A phenylalanine on a beta strand lay at the heart of this site, flanked by other aromatic side chains and bordered by loops. The target was a DUF4440 domain-containing protein from a Flavobacteriaceae bacterium, and the binder a 66-residue helical minibinder. All structures and binding effects were computed, not measured.

Target sequence: MKCIKEKSSLKYNSRIIAINLNPMKKILFLYILISFNISCNIKSGNGFVNESDLSFHMGSDNAVELFKSFDSAWKNLDYNLMKTMIADSISFEFQDGKVATNSQEFIDLVKKEVEKENESGNNYSWTTDFAFSVYLNPKSGGEWVTAGFTSNLDNPEDGVIKKEYNEWYFFNKENKLELWYQTIRKVKE

Starting binder: SIEAAIEALKAQMREIIEQLRELQEELDEAEGGSEDAREIKRQIPFLLSQLAHLYIQAKQLEQQQQ

Binder helix 2 crossed that phenylalanine, Phe132, while helix 1 reached the target loops around Phe56 and Leu136. Each round made substitutions in the best design so far, called the reference.

## Round 1: D28M, A52Y

Binder Asp28 touched target Pro138 and Lys139, hydrogen bonding to the lysine's backbone, and Ala52 sat against target Phe130 and Phe132. The variant was a poorer predicted binder. It docked differently, with Met28 grazing target Glu178 and Tyr52 reaching target Phe56 as well as the original rings. The lost hydrogen bond or the tyrosine's bulk could have been responsible.

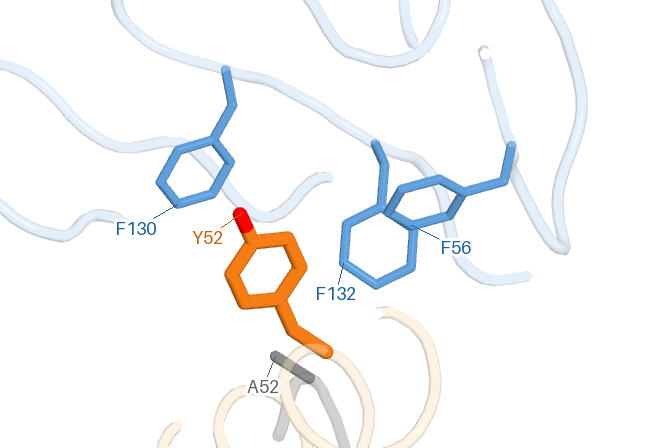
A52Y near target Phe56, Phe130 and Phe132, with the old side chain gray, the new one orange and target residues blue. Dashes in these pictures mark polar contacts in a single prediction; the text follows the consensus of the predictions, so the two can differ.

## Round 2: K10R, L20F, A52V

Binder Lys10 rested on target Phe56, Leu20 on target Leu136, and Ala52 on target Phe130 and Phe132. These substitutions gave a far poorer predicted binder. It could not be placed reliably, so crowding by the larger side chains was only a guess.

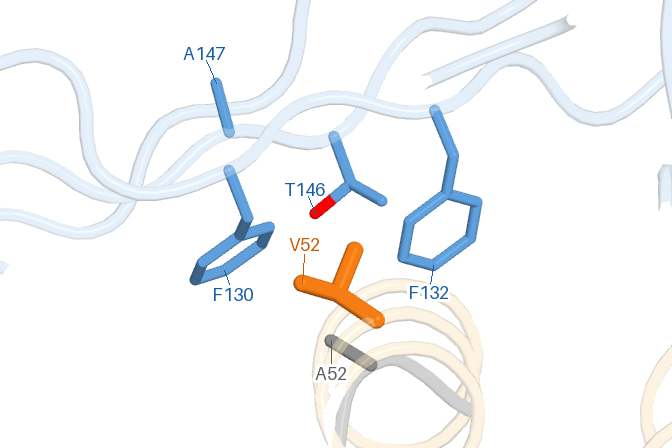
A52V overlaid on the reference pose, beside target Phe130 and Phe132.

## Round 3: L48V, Y55W, K59L

On binder helix 2, Leu48 contacted target Val134, Trp144 and Trp168, while Tyr55 lay among target Val49, Leu54, Met58 and Phe132. Lys59 ran along target Val49, Ser52 and Leu54 and bonded to the Asp53 backbone. The result was a much poorer predicted binder, with no dependable docking. Shrinking one central side chain while enlarging another may have spoiled the fit.

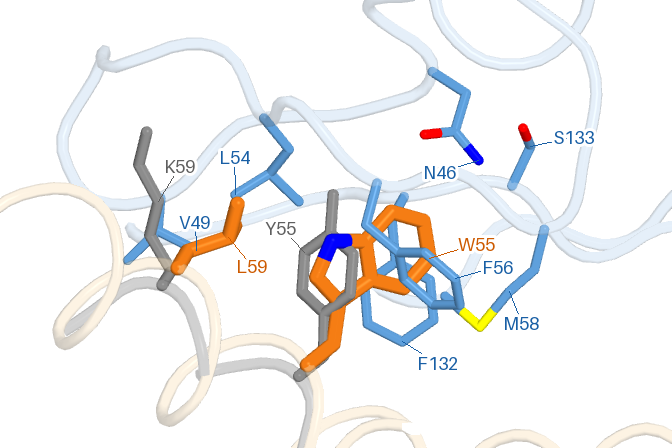
Y55W and K59L overlaid on the reference pose, near target Val49, Leu54, Met58 and Phe132.

## Round 4: L51M, K59M

Binder Leu51 touched target Met58, Phe132 and Val134, and Lys59 held the target's Asp53 backbone. Replacing both made a poorer predicted binder. In a shifted pose, Met51 lost target Phe132, while Met59 kept target Val49 and Leu54 without the hydrogen bond. Either loss might have mattered.

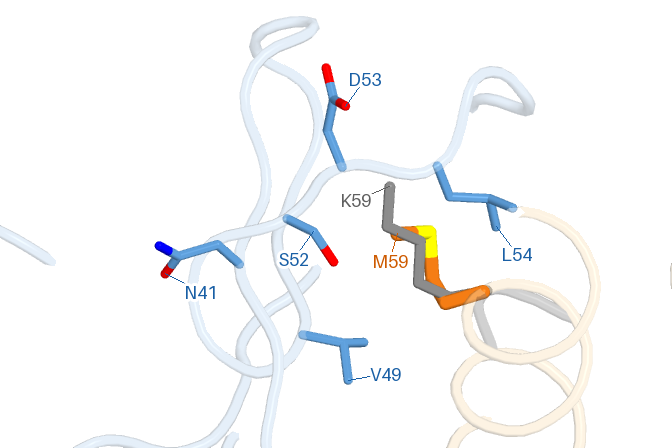
K59M beside target Val49, Ser52, Asp53 and Leu54.

## Round 5: E29A, P45I, K59M

Binder Glu29 formed a salt bridge with target Lys139. Pro45 lay against target Trp168 and Tyr181, its backbone bonding to the tryptophan, and Lys59 followed the target's Asp53 loop. This combination was a better predicted binder and became the reference.

The pose shifted, Ala29 made no lasting contact, and Met59 touched target Val49 and Ser52. Ile45 lost the hydrogen bond but added target Trp144. Isoleucine plausibly covered the aromatic patch better and suited a helix more than proline, though no substitution was tested alone.

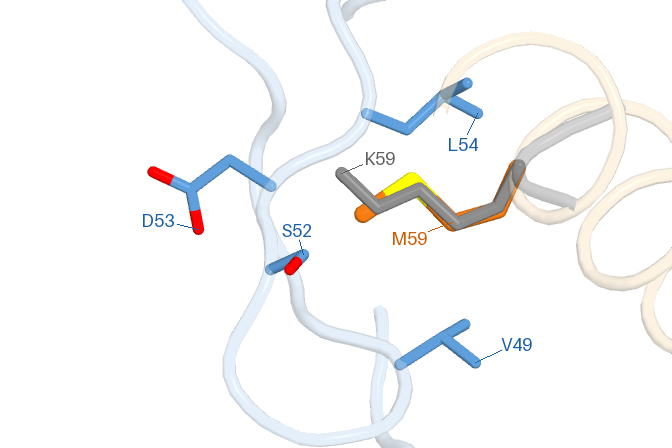
K59M with target Val49 and the Ser52 to Leu54 loop.

## Round 6: E18T, E22A

Neither glutamate, both on binder helix 1, contacted the target consistently. Predicted binding was essentially unchanged, and the reference stayed. Despite a pose shift, Thr18 and Ala22 also found no steady partner, which probably explained the tolerance.

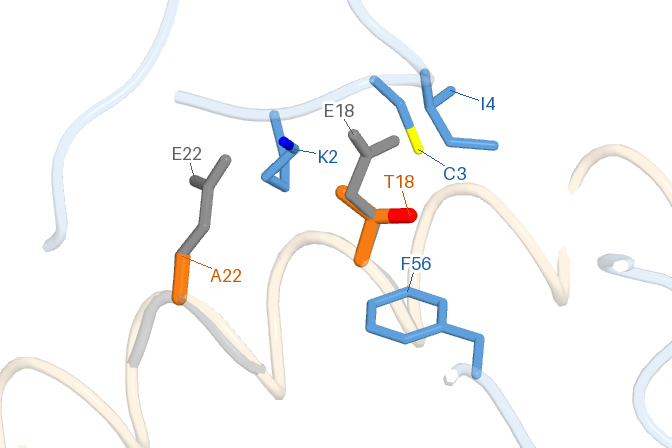
E18T and E22A, shown with target Lys2, Cys3, Ile4 and Phe56.

## Round 7: L23D, A52Y, M59Q

Binder Leu23 had no regular target partner, Ala52 faced target Phe130 and Phe132, and Met59 touched target Val49 and Ser52. A far poorer predicted binder emerged. In a different pose, Tyr52 still met both rings, but Asp23 and Gln59 held nothing steadily. Tyrosine may again have been too large, or aspartate may have destabilized helix 1.

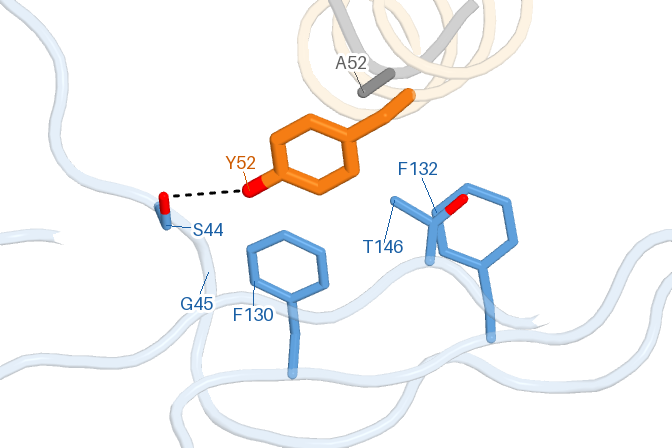
A52Y beside target Phe130, Phe132 and Thr146.

## Round 8: A52I, Y55R

Binder Ala52 and Tyr55 shared target Phe132, the alanine also touching target Phe130 and the tyrosine target Leu54 and Met58. The pair of substitutions produced a much poorer predicted binder. No trustworthy pose was found, but extra bulk and a charge on this hydrophobic surface were both plausible causes.

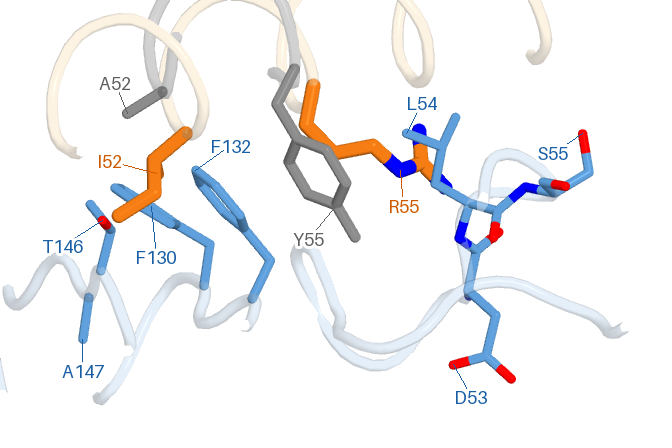
Y55R and A52I overlaid on the reference pose, near target Leu54, Phe130 and Phe132.

## Round 9: L20F, E22D, Q24E

Binder Leu20 and Gln24 leaned on target Leu136, with Gln24 also reaching target Pro138, while Glu22 had no steady partner. This variant was a far poorer predicted binder and lacked a convincing pose. It shared L20F with round 2, suggesting, without proving, that a ring fitted badly against this loop.

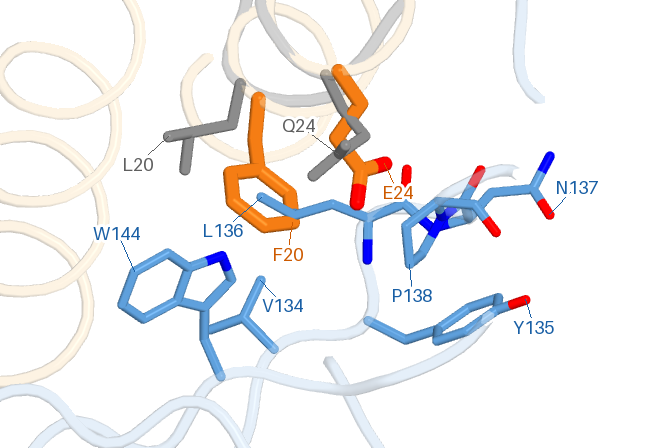
Q24E and L20F overlaid on the reference pose, near target Leu136 and Pro138.

## Round 10: S49G, E62I

On binder helix 2, Ser49 grazed target Trp168 and Glu62 hydrogen bonded to target Ser55. Together the substitutions made a better predicted binder, and both were carried forward.

Gly49 only brushed target Trp168, as Ile62 did target Leu54. As the pose shifted, binder Ile45 regained its backbone bond to target Trp168, and Leu51 lost target Val134. The new residues' own contacts did not explain the gain, so the helix may simply have seated better.

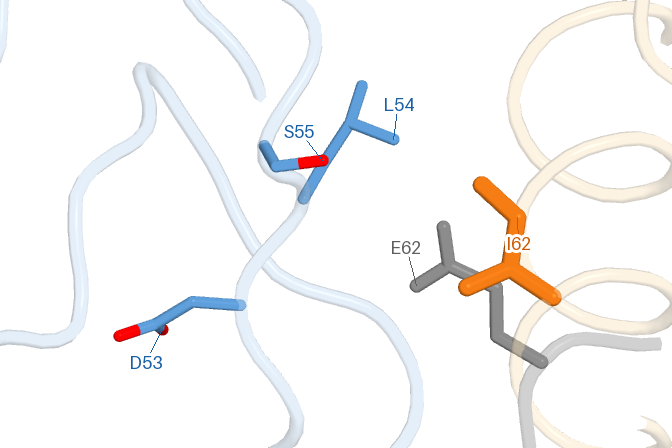
E62I beside target Asp53, Leu54 and Ser55.

## Round 11: M13I, M59V, Q65K

Binder Met13 lay on target Phe56 and Met58, Met59 spanned target Val49 and Ser52 through Leu54, and Gln65 was free. The outcome was a much poorer predicted binder. It docked elsewhere, with none of the new residues steadily engaged. Shorter, beta-branched side chains probably could not match methionine's flexible reach.

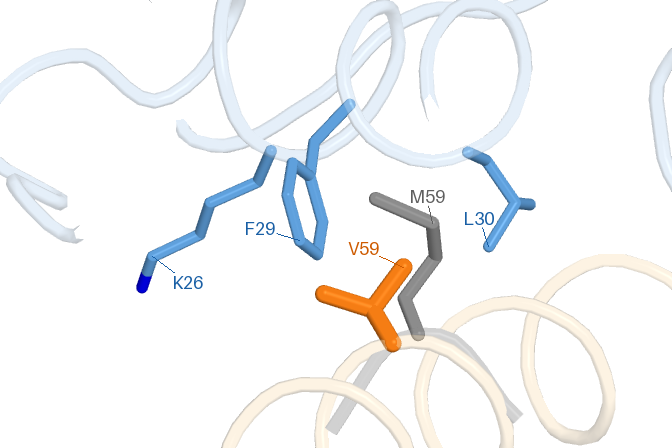
M59V, shown with target Lys26, Phe29 and Leu30.

## Round 12: R21I, L51M

Binder Arg21 bonded to the target's Tyr135 backbone and rested on Leu136, while binder Leu51 touched target Met58 and Phe132. The design came out as a poorer predicted binder. The pose moved, leaving Ile21 scarcely touching target Leu136, Met51 on target Phe132 and Val134, and binder Met13 off target Met58. Isoleucine's side chain cannot donate a hydrogen bond, a likely part of the cost.

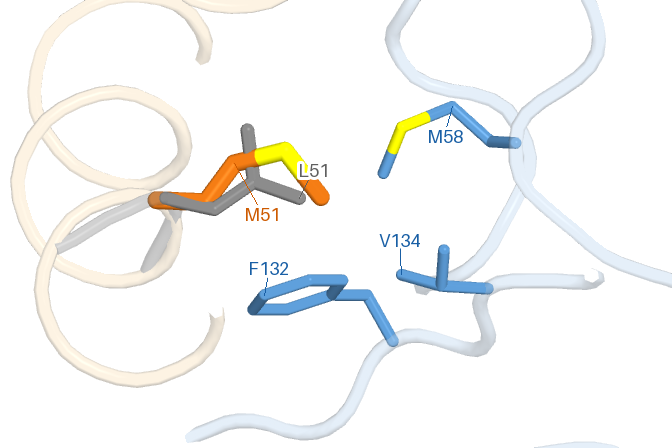
L51M among target Met58, Phe132 and Val134.

## Round 13: E39R, L51M

Binder Glu39 had no lasting target contact, and Leu51 again started on target Met58 and Phe132. The variant was neither a better nor a poorer predicted binder and was not kept. In a shifted pose, Arg39 stayed free, Met51 added target Val134, and binder Arg42 formed a salt bridge with target Glu93. Methionine thus seemed tolerable here, pointing toward R21I as the problem in round 12, although round 4 suggested that this tolerance depended on context.

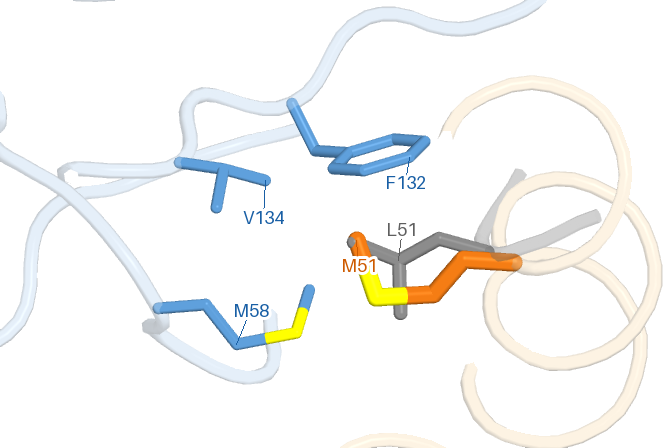
L51M with target Met58, Phe132 and Val134.

## Round 14: I56Y, Q63R, Q65K

Binder Ile56 contacted target Phe130, Gln63 hydrogen bonded to target Ser52 and the Val49 backbone, and Gln65 had no partner. Changing them yielded a far poorer predicted binder. The pose shifted and none of the replacements made steady contact. Binder Lys10 also lost target Phe56, although Leu51 regained target Val134. The missing Phe130 packing and glutamine bonds were both likely contributors.

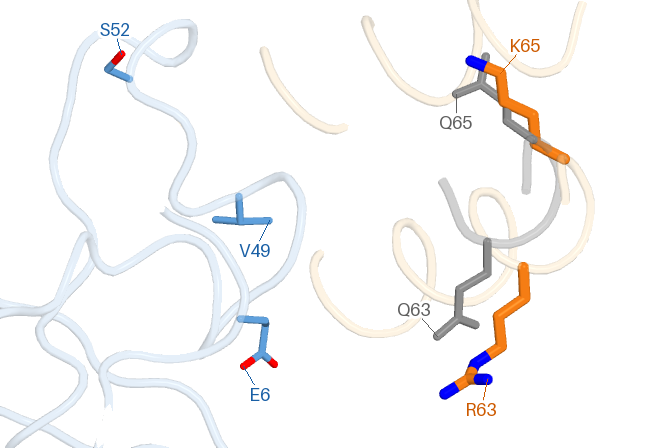
Q63R and Q65K, shown with target Glu6, Val49 and Ser52.

## Round 15: L20D, A52S

Binder Leu20 covered target Leu136, and Ala52 sat on target Phe130 and Phe132. The variant was a much poorer predicted binder, with no reliable placement. Both substitutions put polar groups against hydrophobic partners, where shedding water would probably have gone uncompensated.

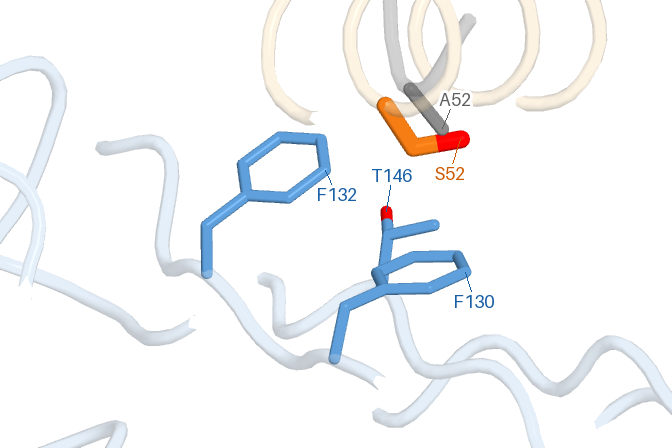
A52S overlaid on the reference pose, near target Phe130, Phe132 and Thr146.

## What the predictions favored

The best design came from round 10. It carried E29A, P45I, S49G, K59M and E62I and was a far better predicted binder than the start, with a confidently modelled interface.

Final binder: SIEAAIEALKAQMREIIEQLRELQEELDAAEGGSEDAREIKRQIIFLLGQLAHLYIQAMQLIQQQQ

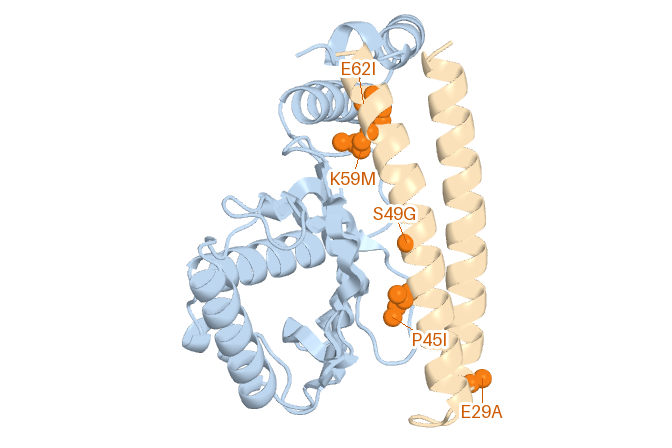
The final complex, with the target pale blue, the binder pale orange and side chains that differ from the start as orange spheres.

The predictions favored a hydrophobic face on binder helix 2: aliphatic Ile45 and Leu48 against target Trp144 and Trp168, and Leu51, small Ala52, aromatic Tyr55 and Ile56 across the target's Phe130 and Phe132 patch. Along the target loops, they favored flexible methionines at binder positions 13 and 59, leucine at 20, and hydrogen bonds to target backbone from Arg21, Asp28 and Gln63. The binder's glutamates at 18, 22, 29, 39 and 62 appeared dispensable.

Because substitutions always came in groups, these preferences remained inferences. The changes to avoid were those seen in poorer predicted binders: enlarging binder Ala52, putting a ring or charge at position 20, replacing Tyr55, shortening the methionines, or giving up the backbone bonds made by positions 21, 28 and 63.